# A minibinder against a phage tail assembly chaperone

A tyrosine on a loop is the landmark of this site, an aromatic ring beside helices rich in alanine, valine and leucine. The target is a tail assembly chaperone from unclassified Caudoviricetes, and the binder is a three-helix protein of 73 residues. All structures and binding effects described here are computed, not measured.

Target sequence: MTAASSRDKQITIDGNTWTLRMSIKAVLRLKDHWGLKSDDEVVRRLNKPGITDVADLVWAGLSTHHPDVPHEKVIEAIDNEGLGSVADSVNKAIAGAVASEYGDQGPPAQGAAEDAP

Starting binder: SKEELIKEIKELIKEAFKYNKKTKNPEIALKYVGVMLALELLIKDKGISLEEREKKFEEAKKLFEKVKKEAKQ

Modelled complex:
Amino acid sequence: MTAASSRDKQITIDGNTWTLRMSIKAVLRLKDHWGLKSDDEVVRRLNKPGITDVADLVWAGLSTHHPDVPHEKVIEAIDNEGLGSVADSVNKAIAGAVASEYGDQGPPAQGAAEDAP
Amino acid sequence: SKEELIKEIKELIKEAFKYNKKTKNPEIALKYVGVMLALELLIKDKGISLEEREKKFEEAKKLFEKVKKEAKQ
């Protein structure tokens, strides 16, 4: 059932190495967790990130490969590791995964124009 | 057309990623992630009409602009 994908990104928090997959499934988990009725509300909720928002993102991203990891364990790991460090790692993992699917560009062409070797 | 709209949505994802990479504020970076995720959902939602998809795209563009303004504060 659970196959590896380019959308999968590994993250290590407090010694736990988890495979995050921020897919539609993860967003639906967030919507249900937050008791929201629309995807737009999920997006708006991300406007004020705090420790629970970062933990929610990680936990939702675990739904594919680590479905049995409880939300409380994610919060504990973030609290031990440090919110700023984890937020940075989570940001890179999620943004990178989405960007790679739609063109990781990438090619803002930092001069890659004519002759990228 | 739907293909043209999807292309525009993908372009905005790439634009939001550029701003995501530029900011050193983790709160702002995560807001750009939220914009990118919303746009991806809009691409993958097969259950809405083209008109509804266009409307939601306009809403996502407004959110992106709001995040950019917040980043300048």

The binder's helix 2 runs along the site, flanked by helices 1 and 3, and its K10, I13, E40 and I43 gather around that tyrosine, target Y102. Each design makes replacements in the incumbent, the best binder so far, and is judged against it.

## K18→R + K31→D + K56→E

Binder K31, on helix 2, lies against target N47 and P49 and hydrogen-bonds to the N47 backbone. Binder K18 has no steady partner, and K56 only grazes target D40.

With these replacements in place, the binder is predicted to underperform the incumbent badly, and it finds no reliable pose. Losing the K31 contacts is a plausible cause, though three changes at once obscure the blame.

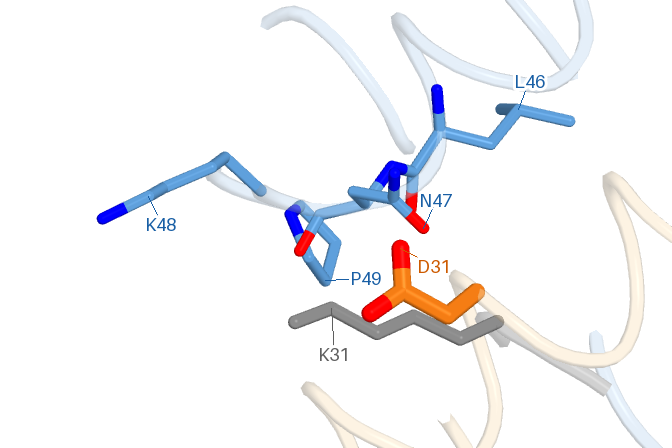
K31→D overlaid on the incumbent's pose near target N47 and P49, with the old side chain gray, the new one orange and target residues blue. Each close-up shows one of several predicted models, with close polar atoms joined by dashes; the text follows the consensus of the predictions, so the two can differ.

## V33→I

Binder V33, midway along helix 2, rests on target N91, I94 and A95.

In the model, this variant seems to bind less strongly than the incumbent, so valine stays. Isoleucine touches the same three residues. Its extra methyl group gains no partner here, but the contacts do not explain the loss.

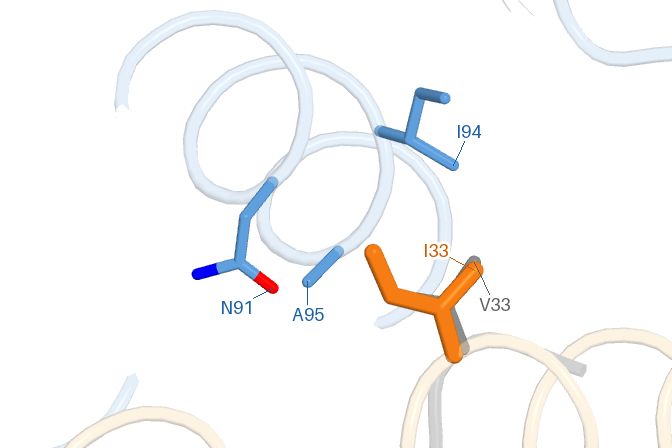
V33→I beside target N91, I94 and A95.

## A29→F + E40→Q

On helix 2, binder A29 touches target N91. Binder E40 forms a salt bridge with target R7 and a hydrogen bond to Y102, but sits near the like charge of target E101.

The predicted interface is better than the incumbent's, and both replacements carry forward. F29 reaches target A87 as well as N91, while Q40 lies against target E101 and Y102. Elsewhere, binder K24 gains target D88, and binder L30 trades target N91 for V54. The ring may bury more surface and the amide may relieve repulsion, but neither is tested alone.

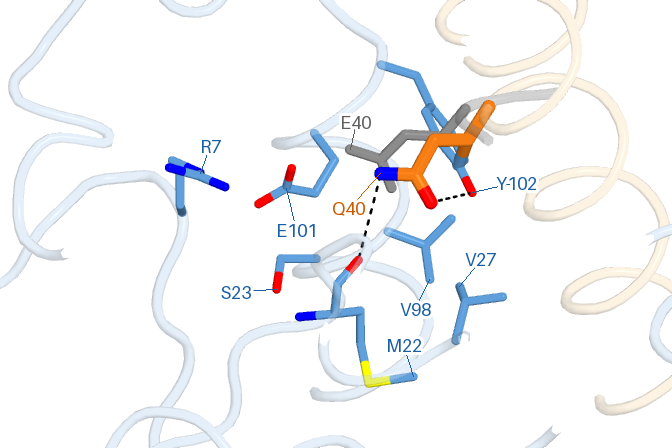
E40→Q among target R7, V98, E101 and Y102.

## K24→R + K31→E + M36→N

Binder K24, in a loop, touches target D88, and K31 meets target N47 and P49. Binder M36, on helix 2, covers target A95, V98 and A99.

Against the incumbent, this set is predicted to make a far poorer binder, with no dependable placement. Asparagine is probably too short and polar for methionine's nonpolar patch, and the loss of K31 may add to the harm.

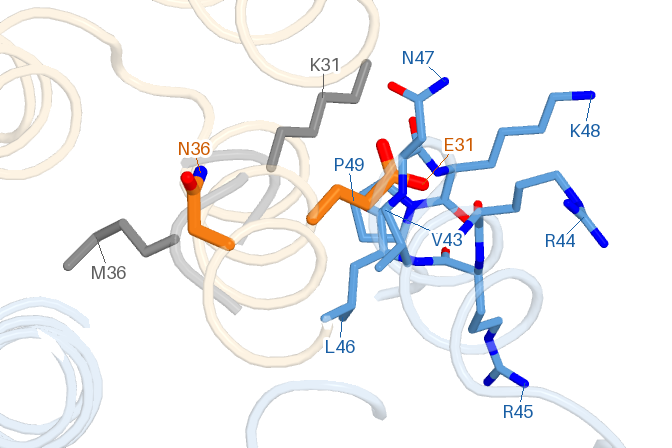
K31→E + M36→N overlaid on the incumbent's pose, with target V43 through P49.

## I13→K + L30→N + G34→P

Binder I13, on helix 1, touches target A99. On helix 2, L30 sits on target P49 and V54, and G34 brushes target V43 and L46.

The combination is a large predicted loss for binding, and no convincing complex emerges. Two hydrophobic side chains become polar or charged, and proline can disrupt a helix, so any of the three could be responsible.

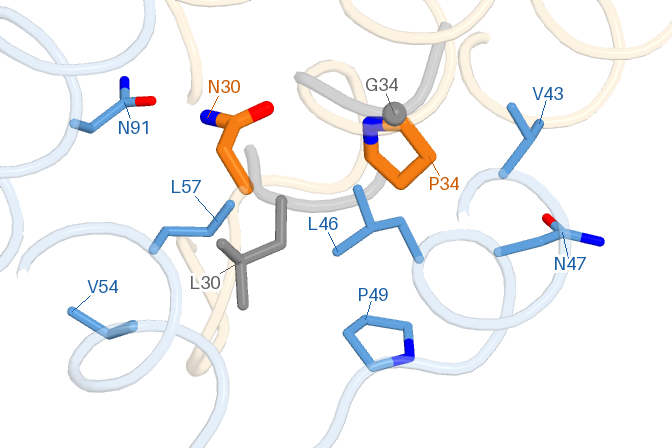
L30→N + G34→P overlaid on the incumbent's pose near target V43, L46, P49 and V54.

## M36→R + L37→M + L63→F

Binder M36 covers target A95, V98 and A99, and L37 contacts target V27 and V98. On helix 3, L63 leans on target N47.

Expected affinity after these replacements is sharply reduced, and the pose becomes uncertain. Arginine's charge on a nonpolar patch is one suspect, although the other two side chains may also fit poorly.

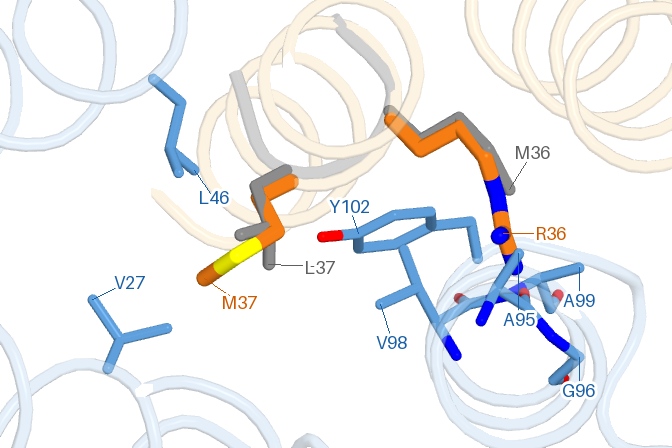
M36→R + L37→M overlaid on the incumbent's pose near target V27, A95, V98 and A99.

## V33→A + G34→R + L37→M

These positions share a face of helix 2. Binder V33 touches target I94 and A95, G34 skims target V43 and L46, and L37 meets target V27 and V98.

With all three in place, the modelled binder falls far short of the incumbent and has no settled position. Arginine may not fit where glycine sat, while alanine probably gives up packing.

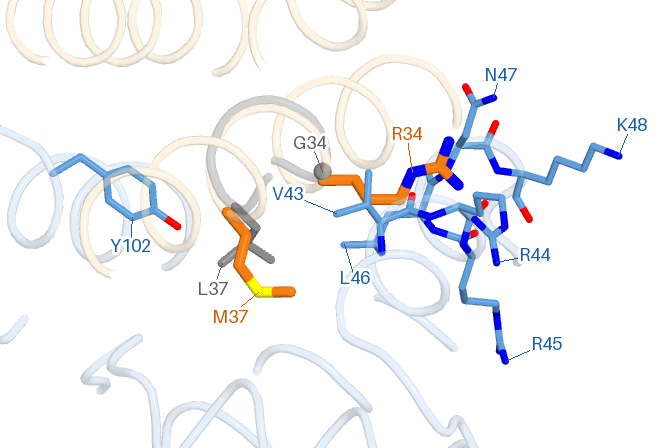
G34→R + L37→M overlaid on the incumbent's pose near target V43, L46, N47 and Y102.

## Q40→K

Binder Q40 lies against the target loop at E101 and Y102.

The lysine variant seems, by computation, to bind less strongly than the incumbent. K40 gains a salt bridge with target E101, a hydrogen bond to the target M22 backbone and contact with target S23 and V98. However, it leaves Y102, and binder K24 loses target D88. Perhaps a neutral side chain best suits a spot near both target R7 and E101. A new salt bridge need not mean a gain.

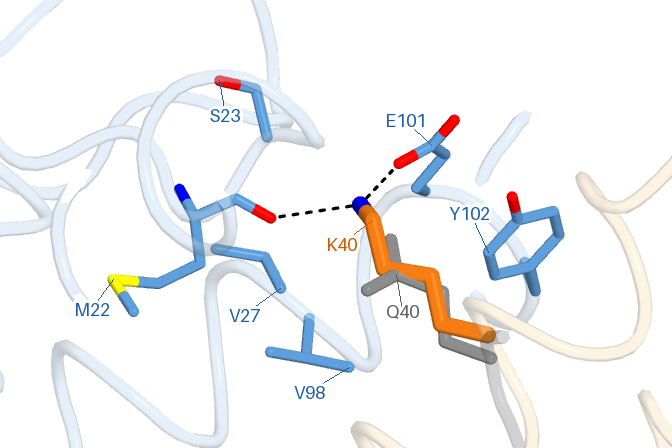
Q40→K among target M22, S23, V98, E101 and Y102.

## V33→I + V67→T

Binder V33 rests on target I94 and A95, while V67, on helix 3, makes no lasting contact with the target.

Against the incumbent, the pair is predicted to leave a much poorer binder that cannot be placed reliably. Threonine might weaken helix 3, but no contacts are available to explain the drop.

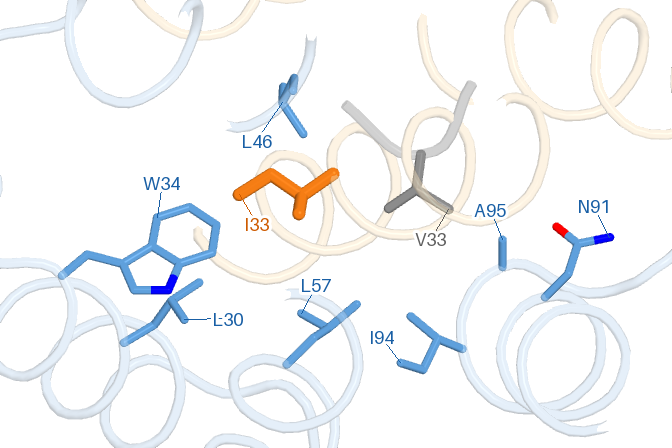
V33→I with target L57, N91, I94 and A95.

## K31→L

Binder K31 lies across target N47 and P49, where a target helix gives way to a loop.

K31→L is a large computed loss for binding, and this single replacement is enough to unsettle the pose. Aspartate and glutamate also appeared in much weaker designs, which suggests that lysine's reach or positive charge matters here.

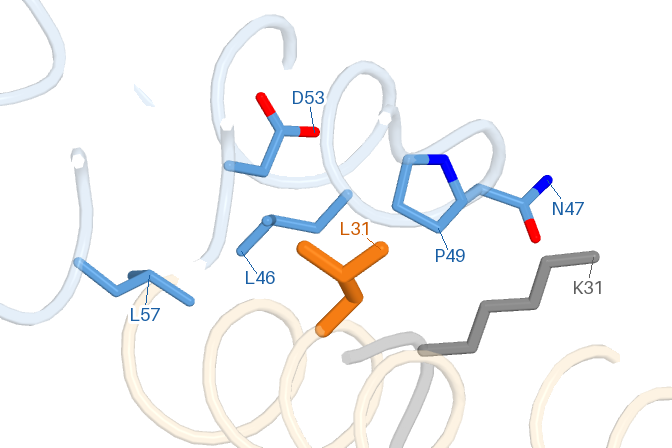
K31→L overlaid on the incumbent's pose near target N47, P49 and D53.

## F17→I + V33→I

Binder F17, on helix 1, spreads over target A95, G96 and A99. Binder V33 touches target I94 and A95.

With both replaced, the binder is predicted to trail the incumbent by a wide margin. I17 keeps only target A99, I33 meets target L57 and I94, and binder I13 and M36 both lose target A99. Small target residues make a flat surface that probably suits a ring better than a branched chain.

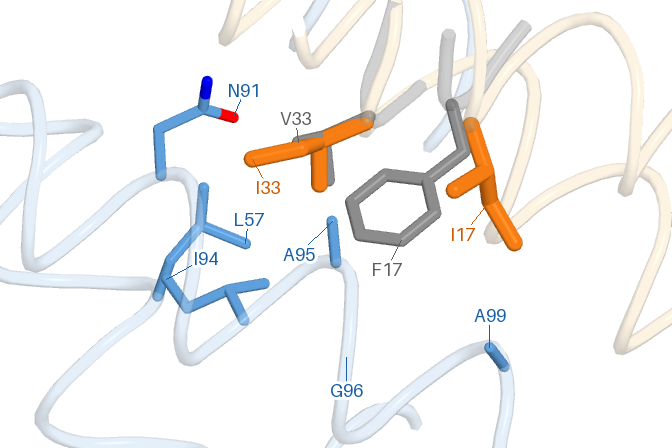
F17→I + V33→I beside target L57, I94, A95, G96 and A99.

## L30→I + L63→M

Binder L30 contacts target P49 and V54, and L63 contacts target N47.

This variant seems, in the model, to bind about as strongly as the incumbent, which stays. I30 touches target L46, P49, D53 and L57, while M63 moves to target V43. The replacements may each be neutral, or they may cancel.

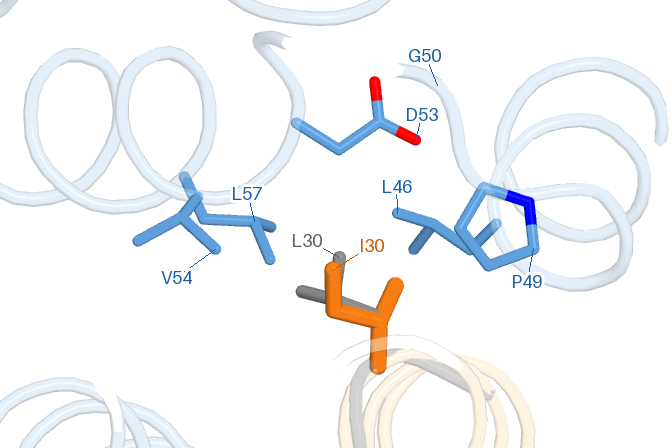
L30→I among target L46, P49, D53, V54 and L57.

## F17→S + F29→W

Binder F17 covers target A95, G96 and A99, and F29 rests on target A87 and N91.

The predicted interface is far worse than the incumbent's. W29 adds target V54 and V90, but S17 scarcely reaches target A99, and binder V33 loses target A95. Removing the F17 ring likely outweighs any benefit from tryptophan, whose bulk could also be harmful.

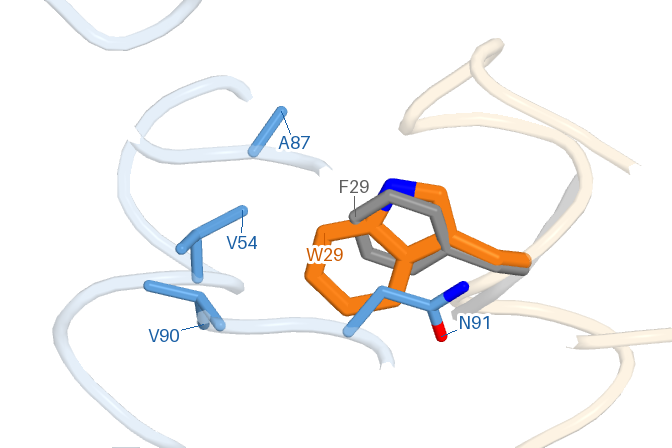
F29→W beside target V54, A87, V90 and N91.

## V33→L + L37→E

Binder V33 sits on target I94 and A95, and L37 on target V27 and V98.

Against the incumbent, these replacements are predicted to give a far poorer binder, without a trustworthy pose. Burying a carboxylate between valines is probably costly, and leucine may be the wrong shape for position 33.

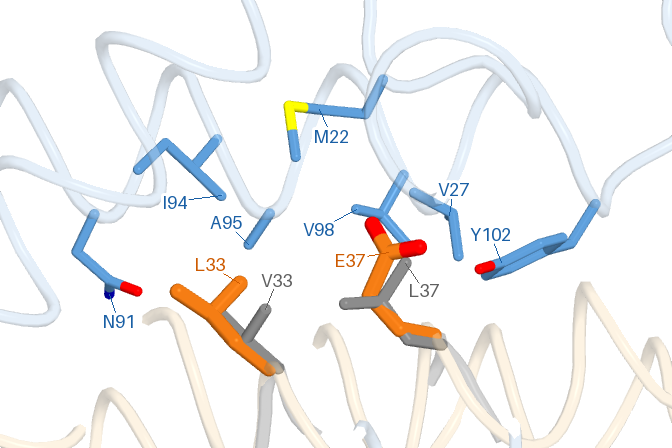
V33→L + L37→E overlaid on the incumbent's pose near target V27, I94, A95 and V98.

## L30→I + G34→A + L37→I

Binder L30 touches target P49 and V54, G34 hardly reaches target V43 and L46, and L37 meets target V27 and V98.

The trio is a predicted gain for binding and becomes the incumbent. I30 contacts target L46, P49, D53 and L57, A34 settles on target L46, and I37 retains target V98. Fuller packing around L46 may explain the gain, along with alanine's preference for helices, but the credit belongs to the set.

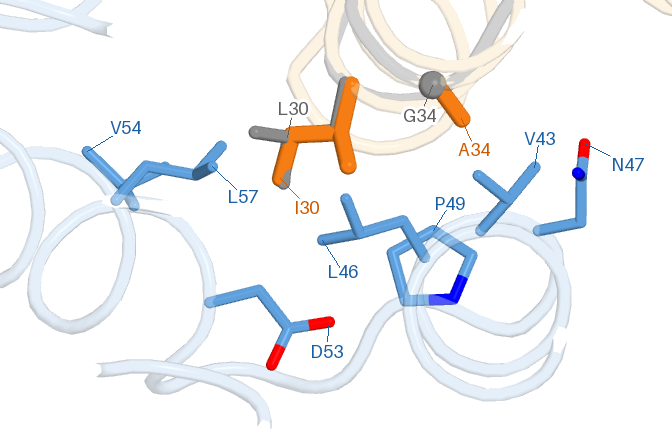
L30→I + G34→A beside target L46, P49, D53 and L57.

## L63→M

Binder L63, on helix 3, still leans on target N47.

Predicted affinity after L63→M is reduced, so leucine stays. Methionine again exchanges target N47 for V43, apparently a poor trade, even though binder K44 gains contact with target E101. This hints that L30→I offset a cost in the earlier pairing, although the backgrounds differ.

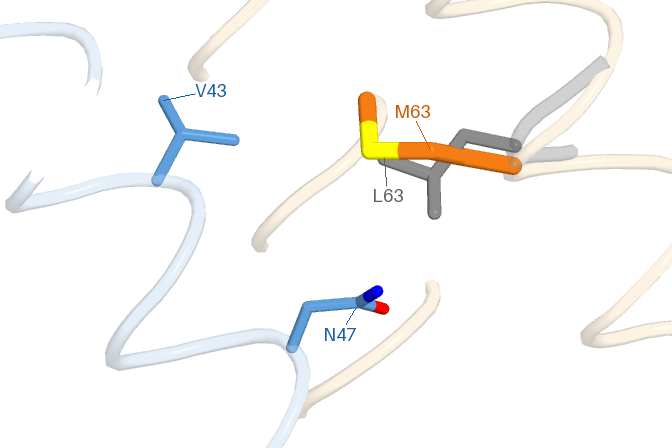
L63→M beside target V43 and N47.

## V33→I

Binder V33 still rests on target I94 and A95, now with I30, A34 and I37 as its neighbours on helix 2.

With V33→I in place, the modelled binder appears to outbind the incumbent, and it takes over. I33 keeps both contacts and adds target L57. The same replacement hurt the starting binder, where it did not reach L57. The intervening changes probably position the extra methyl group more usefully.

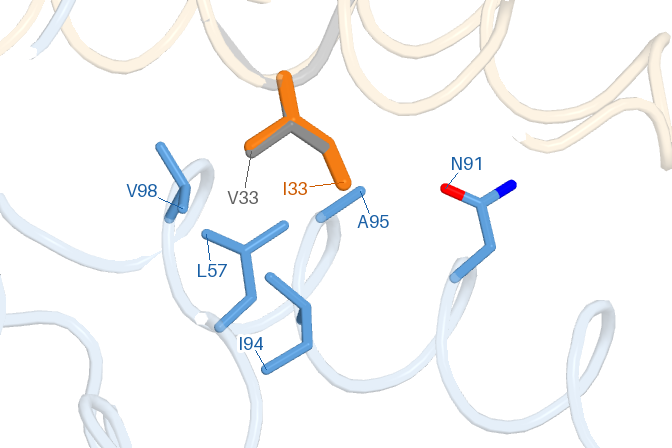
V33→I among target L57, I94, A95 and V98.

## I33→V + K46→E + V67→T

Binder I33 touches target L57, I94 and A95. Binder K46, in a loop, has no steady partner, and V67 just brushes target N47.

The variant is predicted to bind far less strongly than the incumbent, and its pose is unresolved. Valine served the previous incumbent, so the reversion alone seems insufficient as a cause. K46→E or V67→T may act indirectly, through overall charge or the binder's fold.

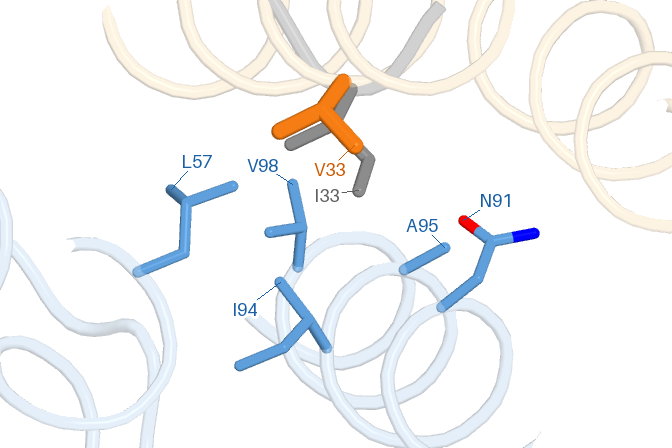
I33→V among target L57, I94, A95 and V98.

## What this target wants from a binder

The best design carries A29→F + L30→I + V33→I + G34→A + L37→I + E40→Q. It is predicted to bind far better than the start, with a confidently modelled interface.

Final binder: SKEELIKEIKELIKEAFKYNKKTKNPEIFIKYIAVMIALQLLIKDKGISLEEREKKFEEAKKLFEKVKKEAKQ

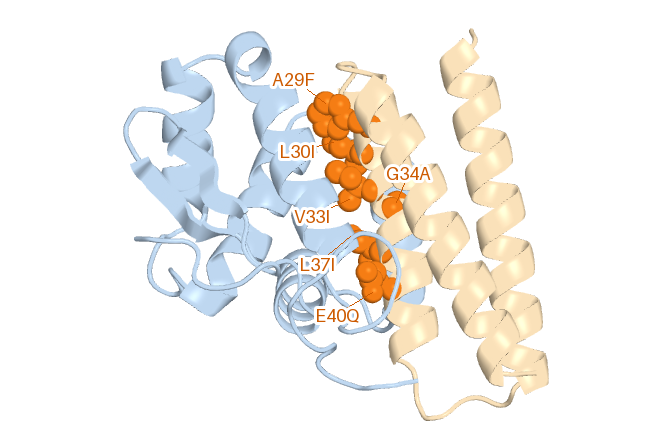
The final complex, with the target pale blue, the binder pale orange and side chains that differ from the start as orange spheres.

The predictions favor a closely fitted nonpolar face on binder helix 2. I30 and a small A34 meet target L46, while M36 and I37 cover target V98. Isoleucine at 33 links target L57 to I94 and A95, but helps only after its neighbours have changed. Phenylalanine suits position 17, over target A95, G96 and A99, and position 29, against target A87 and N91.

At the edges, the predictions favor lysine at 31 and leucine at 63 beside target N47, and neutral glutamine at 40 beside target E101 and Y102. Binder K10, K44 and K56 form modelled salt bridges with target D104, E101 and D40 respectively, though none is tested alone.

They disfavor replacing binder K31, and putting lysine at 40 or methionine at 63. On the evidence of combined replacements, they also disfavor shrinking F17, placing charged or polar side chains or proline in the nonpolar face, and putting threonine at 67, even though that position hardly meets the target.